The target was a 2'-5' RNA ligase family protein from Halobacteria.

Target sequence: MYSLNVPVPGRVRRLASDLHPQLVEFAHHPSDHTLLAKRLDASTPSDRHRVQRQVRNALGGLPPFAVRIDGIDYFANPTSGTGPVVYLTVDSPGLQDAHDRLVDELGSLPGLGGDDYVPHVTLARDGPTDAAERAASIDVESIEWTVERLEFYDAHLEEPAGEIRLPA

Starting minibinder sequence: SRRRIRRIIYRLRRVMRPLRRRLRKRYGINPNFPRQGPGAMEAGLRALLQGNFDPEVQALAQQALATLQELQAARAEAEAARRRRRQ

Modelled complex:
């Protein structure tokens, strides 16, 4: 799977790691904590080049924007994979604007929802629902940072595949 | 219209998150209550406004209800436009 991601700072990755002991009832804990801006449809190298051009066009003139992590919630019924999914909540008007521009330029992927974009950083999945409810009550200190670039990301390889800098 | 609906959904989420958090922490209320279907969410928010909850819960519930009504109106407008195109 190919995507455009917000780089997740070390502070957020450390927070996720520190929360792990409180999430031991969940079967899966991701090794890579990502923040998705948009899923991208690129099955061939030519598609990737085209999609990267479209992304650059859509995000033209988008300034750096703030992202804030400010709590924990869960998806009972995630759109992909199994749940419940426990995650860090994200509050960012700038990220929502970026996503909206990308949808207008590239469209929404089938079955991945257009109107239901919920920015989040997954902490754990596949555990009891009452454990997810308890996790959602955990207090976390707010973390805020400025996004100055976005990353093309190959989820199969779990590594970045290019970037876009946002103009100052 | 699809961009407008997405922005309203985002605004609703921003109000619902602190509302659910306060209900969990202060009152022990299950967060699923306000999220069960469109009619159930509206009914739940109205019930919170009729209840004896603190002013912050009332303010957030009032804001959430207004935003939900805006979303319902935007969706009805989009559906009406779609029906006109089919005719």
């Amino acid at each position: 799977m190919y995507s455009l991601n917000v780089p997740v700072p070390g502070r957020v990755r450390r927070l996720a790691s520190d929360l792990h002991p409180q999430l031991v009832e969940f079967a899966h804990h991701p090794s890579d904590h990502t923040l998705l801006a948009k899923r991208l449809d690129a099955s061939t190298p030519s598609d990737r080049h085209r999609v990267q051009r479209q992304v650059r066009n859509a995000l033209g003139g988008l300034p750096p924007f703030a992202v804030r992590i400010d709590g924990i919630d869960y998806f009972a019924n995630p759109t992909s994979g199994t749940g419940p999914v426990v995650y860090l909540t994200v509050d960012s008007p700038g990220l929502q604007d970026a996503h909206d521009r990308l949808v207008d330029e590239l469209g929404s992927l089938p079955g991945l929802g257009g109107d239901d974009y919920v920015p989040h950083v997954t902490l754990a999945r596949d555990g009891p629902t009452d454990a997810a409810e308890r996790a959602a009550s955990i207090d976390v200190e707010s973390i805020e940072w400025t996004v100055e670039r976005l990353e093309f990301y190959d989820a199969h390889l779990e590594e970045p595949a290019g970037e876009i800098r946002l103009p100052a | 219209s699809r961009r407008r609906i997405r922005r309203i959904i985002y605004r609703l989420r921003r109000v619902m998150r602190p509302l659910r958090r306060r209900l969990r922490k202060r009152y022990g209320i299950n967060p699923n209550f306000p999220r069960q279907g469109p009619g159930a969410m509206e009914a739940g928010l109205r019930a919170l406004l009729q209840g004896n909850f603190d002013p912050e819960v009332q303010a957030l519930a009032q804001q959430a209800l207004a935003t939900l009504q805006e979303l319902q109106a935007a969706r009805a407008e989009a559906e009406a436009a779609r029906r006109r195109r089919r005719q």

All structures and effects on binding described here were computed, not measured.

The first mutant changed binder Arg3 to Glu and Tyr10 to Ser, both in the first helix. Neither old residue had assignable contacts, since the starting design could not be placed reliably on the target. Predicted affinity was lower, and the parent sequence was kept. The mutant's placement was also uncertain, so contacts offered no explanation.

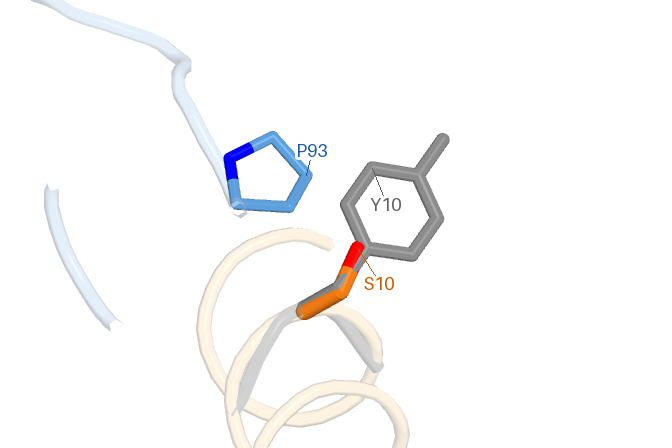
Tyr10 to Ser near target Pro93, with the old binder laid onto the new pose; close-ups show old side chains in gray, new ones in orange and target residues in blue. Throughout, dashed lines are the polar contacts of just the one model drawn; some don't hold up in repeat predictions, and the text doesn't count them.

Binder Tyr10, with no known partner, was next changed to Arg alone. The calculation disfavored this substitution. There was still no dependable binding mode, but extra positive charge evidently did not make up for the aromatic ring.

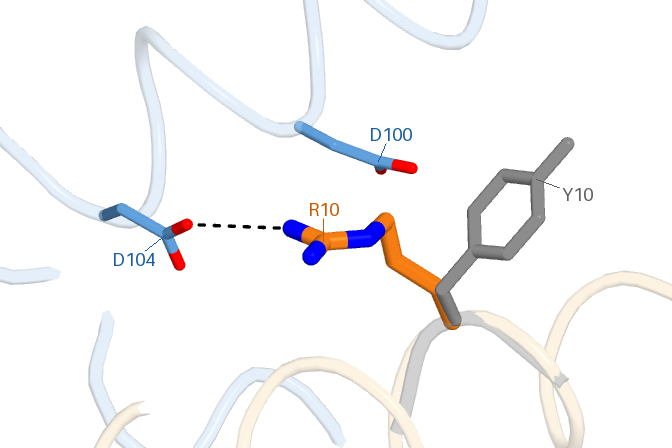
Tyr10 to Arg near target Asp100 and Asp104, with the old binder laid onto the new pose.

Ile9 to Met was paired with Pro18 to Arg, again at first-helix positions without defined contacts. Predicted affinity fell. The binder's position remained unresolved, and the two effects could not be separated.

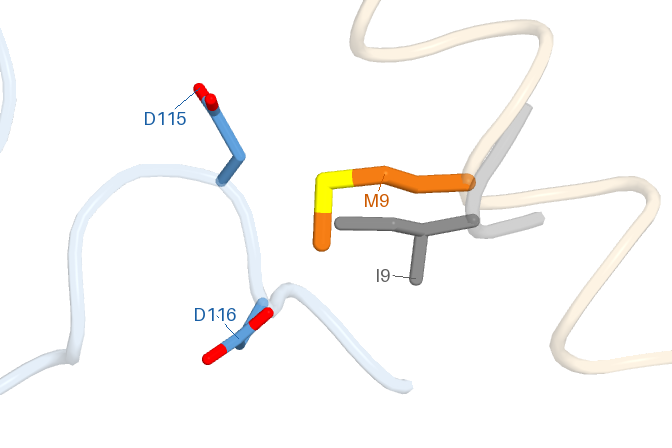
Ile9 to Met, with target Asp115 and Asp116.

Another mutant combined Arg3 to His with Arg14 to Tyr, replacing two helical arginines whose partners were unknown. The pair was disfavored by the calculation. It removed positive charge, but without a trustworthy complex the cause stayed open.

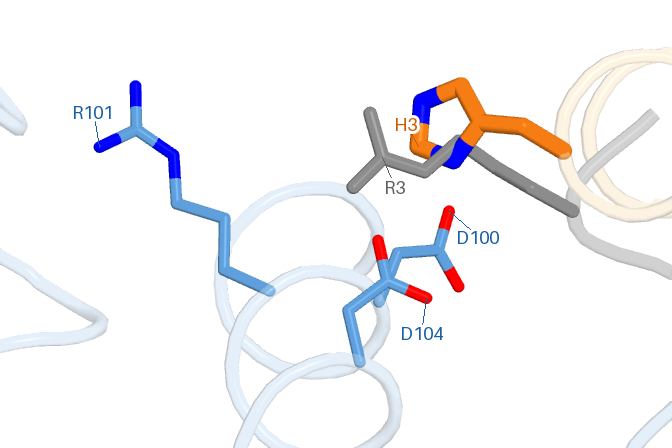
Arg3 to His, with target Asp100, Arg101 and Asp104.

Arg17 to Phe and Pro18 to His altered neighboring residues of the first helix, neither with established contacts. Predicted affinity was much higher, and this mutant became the parent sequence. The binder now had a defined pose, with Phe17 resting against target Asp73 and Thr89 and His18 grazing target Asp70. The ring probably supplied a broad surface to cover the target's strands, while removing proline may have regularized the helix. Neither substitution was tested alone.

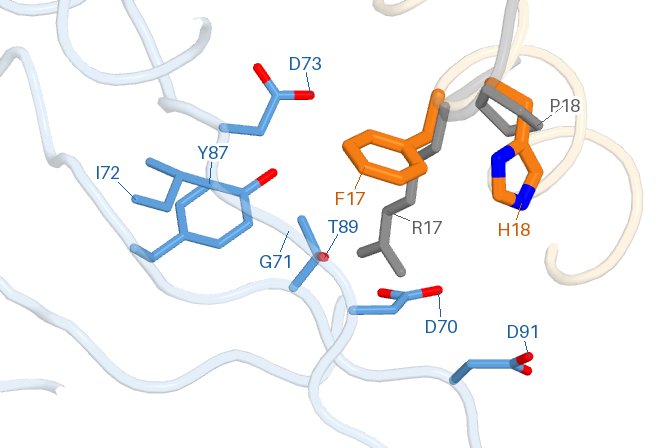
Arg17 to Phe and Pro18 to His, with target residues including Asp70, Asp73 and Thr89.

Phe53 to Leu changed a binder loop residue that had no persistent contact with the target. Predicted affinity was essentially unchanged, so the substitution was not kept. Leucine also stayed clear of the target, consistent with a position outside the interface.

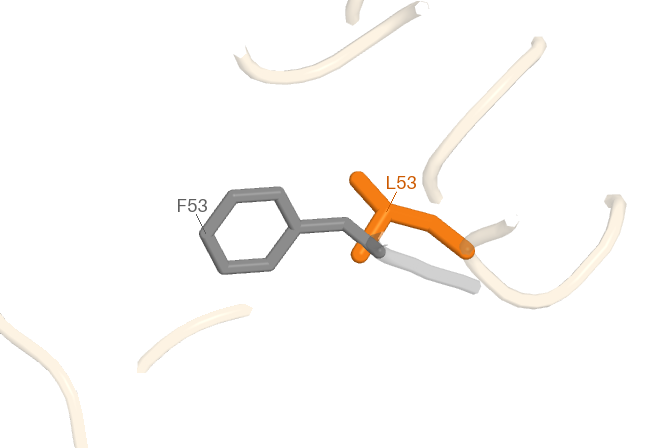
Phe53 to Leu, with no target residue close enough to be drawn.

Arg35, another binder loop residue lacking a regular partner, was changed to Lys. The calculation showed no real preference, and the parent sequence stayed. Lysine preserved the charge and likewise formed no lasting contact.

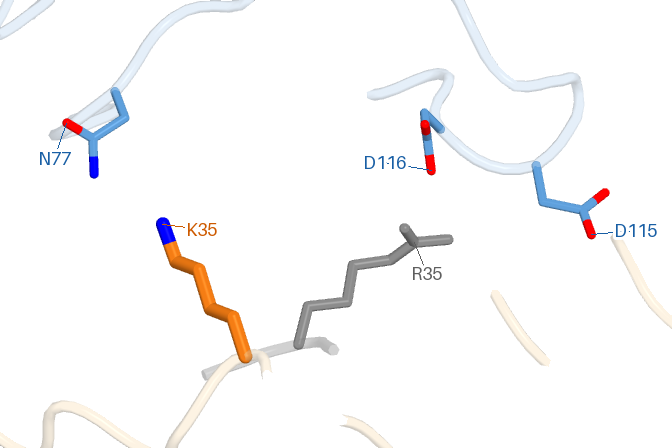
Arg35 to Lys, with target Asn77, Asp115 and Asp116.

Arg6 to Ala shortened a first-helix side chain that formed salt bridges with target Asp100 and Asp104 and lay against target Val103 and Gly114. Predicted affinity stayed about level, and Arg6 was retained. Alanine only brushed target Gln96 and Asp100, but binder Arg2 gained a salt bridge to Asp104. A nearby arginine may thus have covered for the loss.

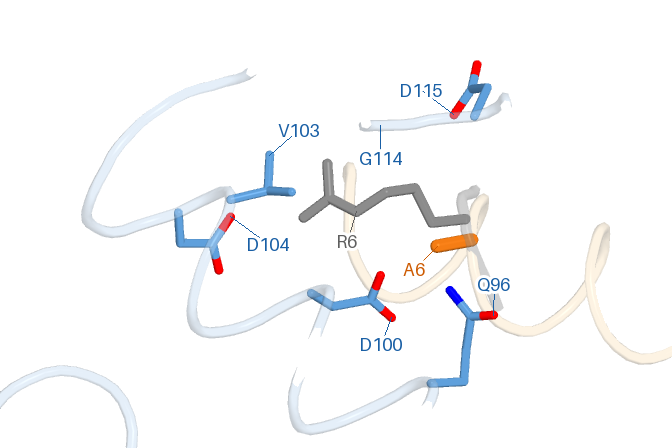
Arg6 to Ala, with target residues including Asp100, Val103, Asp104 and Gly114.

Asn30 to Gln and Pro34 to Leu were made together in the loop after the binder's first helix. Asn30 lay against target Glu133 and hydrogen-bonded to it, while Pro34 had no consistent contact. The calculation neither favored nor disfavored the pair, which was not kept. Gln30 still met Glu133 but lacked the hydrogen bond, and Leu34 found no partner. Binder Arg35 newly leaned on target Tyr74 and hydrogen-bonded to its backbone, perhaps offsetting the loss.

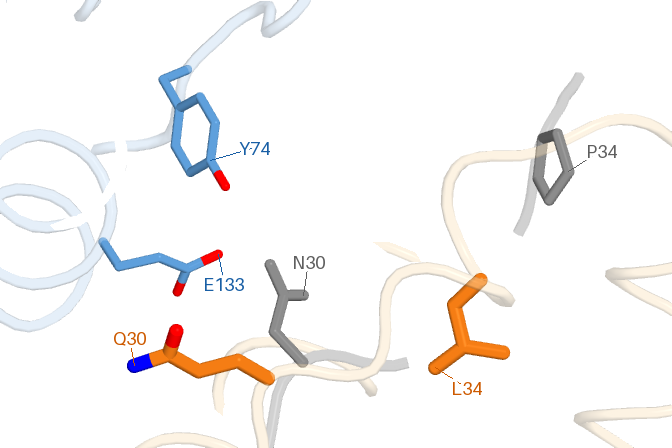
Asn30 to Gln and Pro34 to Leu, with target Tyr74 and Glu133.

Arg13 to Asn replaced a first-helix residue that contacted target Asp116 and Val118 and hydrogen-bonded to the backbone of target Tyr117. Predicted affinity was higher, and Asn13 entered the parent sequence. Asparagine made only glancing contact with Tyr117 and Val118, and binder Arg24 lost a salt bridge to target Glu133. These losses did not explain the gain, although a shorter side chain might have sat more easily beside that target loop.

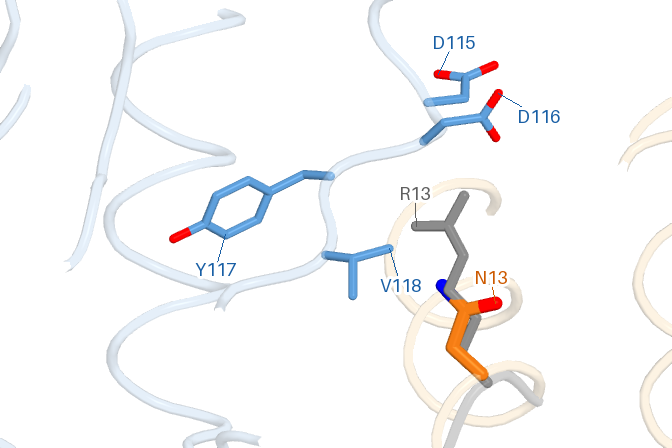
Arg13 to Asn, with target Asp115, Asp116, Tyr117 and Val118.

Lys25, late in the binder's first helix, was changed to Asn. It had formed a salt bridge with target Asp139 and a hydrogen bond to the backbone of target Ser137. Predicted affinity dropped sharply, and lysine was kept. Asn25 scarcely reached either residue, and binder Arg24 lost its salt bridge to target Asp73. The site probably needed both the length and the positive charge of lysine.

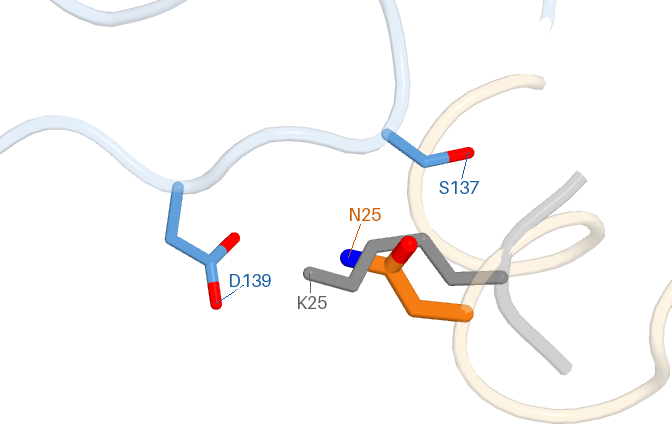
Lys25 to Asn, with target Ser137 and Asp139.

Arg21 to Glu reversed a charge one helical turn earlier. The arginine hydrogen-bonded to the backbones of target Ala136 and Ile138 and formed a salt bridge with target Asp139. The calculation strongly disfavored the mutant, which no longer had a reliable pose. Glutamate cannot donate hydrogen bonds to backbone carbonyls and would be expected to repel Asp139, so it probably dismantled an anchor.

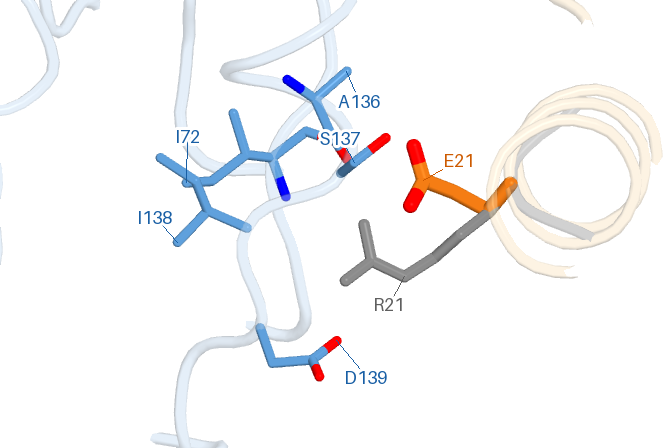
Arg21 to Glu laid onto the parent's pose, with target residues including Ala136, Ile138 and Asp139.

Binder Arg7, salt-bridged to Asp97 and Asp100 on a target helix, was changed to Gln. There was little difference in predicted affinity, and the parent sequence stood. Gln7 kept only a light contact with Asp100, while binder Arg3 picked up a salt bridge to Asp97. As at position 6, a neighboring arginine appeared to compensate.

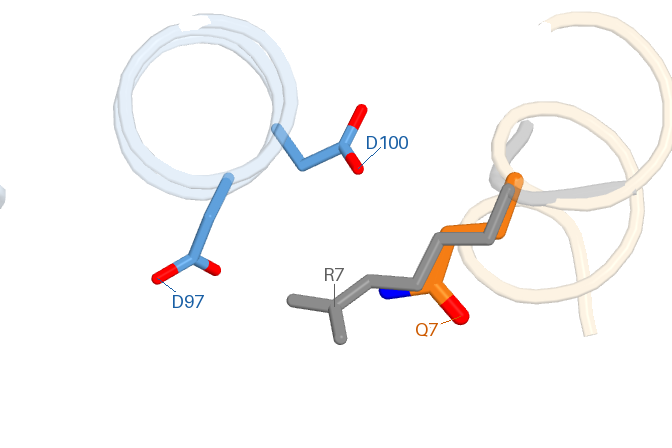
Arg7 to Gln, with target Asp97 and Asp100.

Arg24 to Ala was combined with Asn30 to Asp. Binder Arg24 formed a salt bridge with target Asp73 and rested on target Ala136 and Ser137, while Asn30 hydrogen-bonded to target Glu133. Predicted affinity was far lower, and both substitutions were discarded. The mutant could not be placed with confidence. Removing the arginine and putting a carboxylate beside Glu133 were both plausible causes, and their shares were unknown.

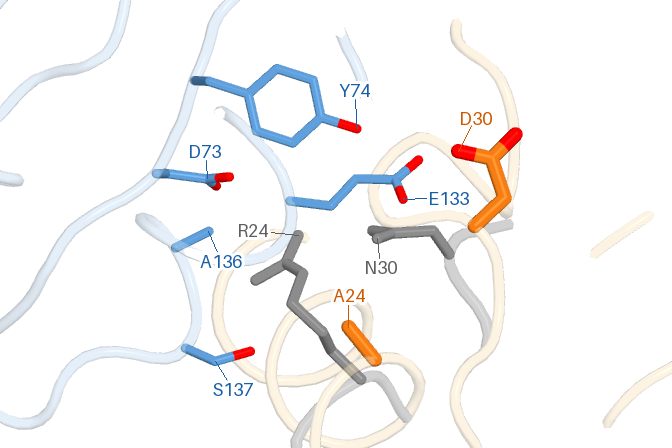
Arg24 to Ala and Asn30 to Asp laid onto the parent's pose, with target residues including Asp73, Glu133, Ala136 and Ser137.

Arg7 to Asn came with His18 to Arg. In the parent sequence, Arg7 paired with target Asp97 and Asp100, and His18 lightly touched target Asp70. This mutant was heavily disfavored by the calculation. Neither new residue held a contact, and binder Lys25 lost its hydrogen bond to the backbone of target Ser137. The earlier tolerance of Gln7 cast suspicion on Arg18, but asparagine suits helices less well than glutamine, so either substitution could have been responsible.

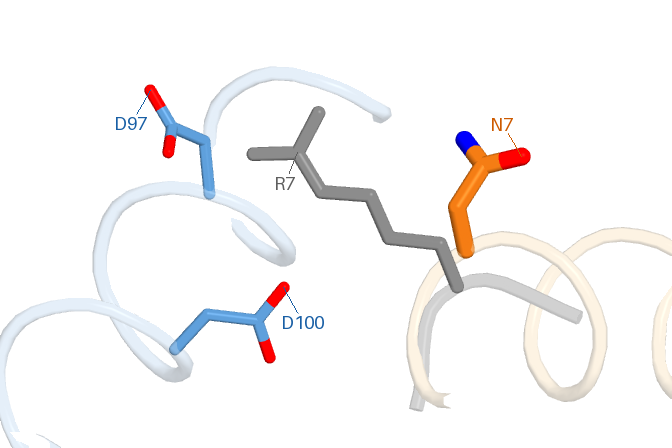
Arg7 to Asn, with target Asp97 and Asp100.

Phe17 to Arg restored a starting residue, alongside Arg35 to Tyr. Binder Phe17 covered target Asp73 and Thr89, and Arg35 now skimmed target Phe75, Asp116 and Val118. Predicted affinity fell steeply, leaving the parent sequence in place. Arg17 still met Thr89 and formed a salt bridge with target Asp70, while Tyr35 grazed target Asp73 and Tyr74. Binder Arg14 lost its salt bridge to Asp70 and its hydrogen bond to the backbone of target Val90, and the Lys25 bond to Ser137 also disappeared. Arg17 may have competed with Arg14 for Asp70, though a contribution from Tyr35 could not be excluded.

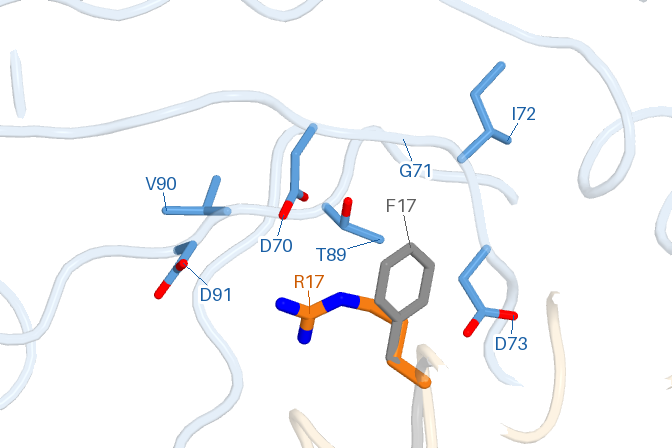
Phe17 to Arg, with target residues including Asp70, Asp73, Thr89 and Val90.

Asn30 to Gln was tried again, this time with Gly51 to Gln. Binder Asn30 hydrogen-bonded to target Glu133, whereas Gly51, in the second helix, had no stable target contact. The calculation favored this mutant, and it became the parent sequence. Gln30 lay against Glu133 without the hydrogen bond, binder Arg24 regained its salt bridge to Glu133, and Gln51 stayed off the target. Gln30 may have freed Glu133 for Arg24, or replacing glycine may have steadied the second helix. Gln30 had brought no gain when paired with Leu34 in an earlier parent, so it could not be credited alone.

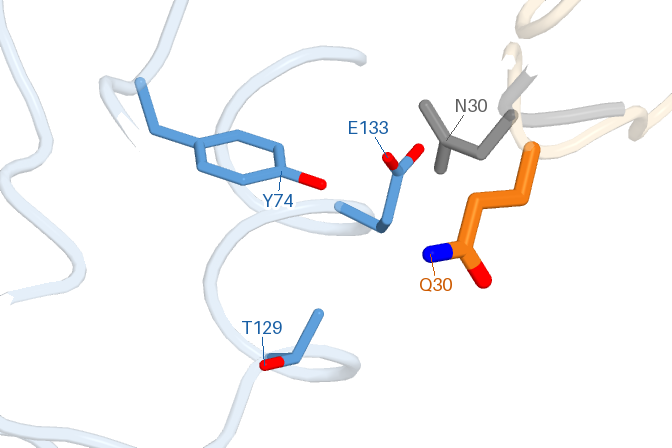
Asn30 to Gln, with target Tyr74, Thr129 and Glu133.

Binder Gln30, resting against target Glu133, was then changed to Tyr. Predicted affinity was lower, and glutamine was retained. Tyrosine still contacted Glu133, but binder Arg24 lost its salt bridge there and Lys25 lost its hydrogen bond to the backbone of target Ser137. The bulky ring probably disturbed the seating of the nearby helix end.

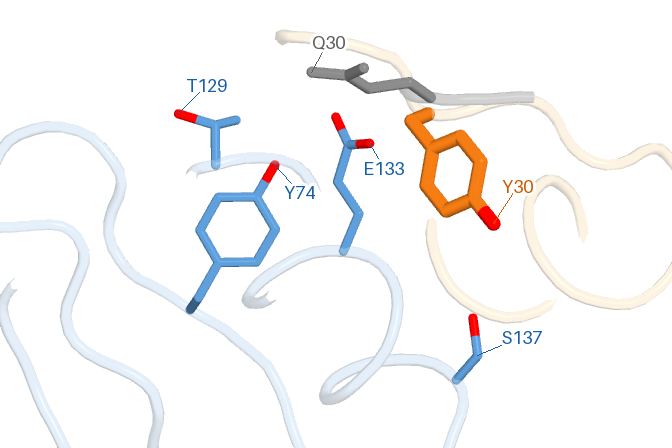
Gln30 to Tyr, with target Tyr74, Thr129, Glu133 and Ser137.

The best design carried Arg13 to Asn, Arg17 to Phe, Pro18 to His, Asn30 to Gln and Gly51 to Gln. Its predicted affinity was far higher than that of the starting design, and its interface was modelled with confidence.

Final sequence: SRRRIRRIIYRLNRVMFHLRRRLRKRYGIQPNFPRQGPGAMEAGLRALLQQNFDPEVQALAQQALATLQELQAARAEAEAARRRRRQ

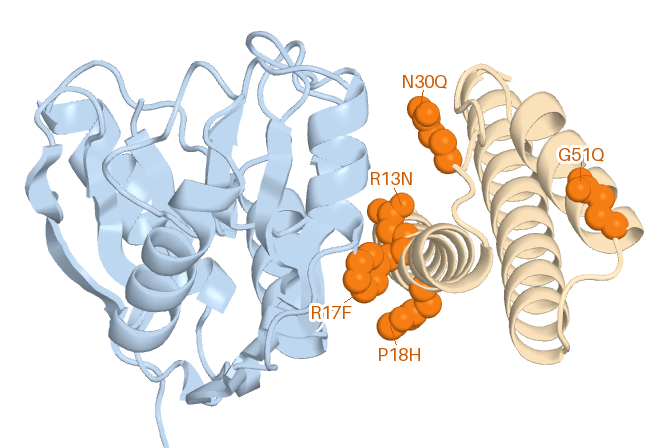
The final complex, with the target in pale blue, the binder in pale orange and side chains that differ from the start as orange spheres.

Overall, the predictions favored a positively charged helix laid across an acidic target surface. The clearest requirements were long, basic side chains at binder positions 21 and 25, reaching target Asp139 and the backbone from Ala136 to Ile138. Binder Arg24 bridged target Asp73 and Glu133, and Arg20 also paired with Asp73. Near the middle of the helix, the favored designs had Phe17 over target Asp73 and Thr89, with His18 beside it, although neither residue's effect was isolated. Binder Arg14 engaged target Asp70 and the Val90 backbone, and Tyr10 hydrogen-bonded to target Asp91 and the Ser92 backbone, but neither was varied once a pose existed.

At the start of the helix, binder Arg2, Arg3, Arg6 and Arg7 served the acidic patch formed by target Asp97, Asp100, Asp104 and Asp115, where Ala6 or Gln7 was tolerated individually. Neutral amides suited binder positions 13 and 30. The predictions argued against an acid at position 21, a short neutral residue at 25, a bulky ring at 30 and, less certainly, loss of Arg24 or an acid at 30. Positive charge was not favored everywhere: Asn outperformed Arg at position 13, and mutants that introduced Arg at 10, 17 or 18 all had lower predicted affinity.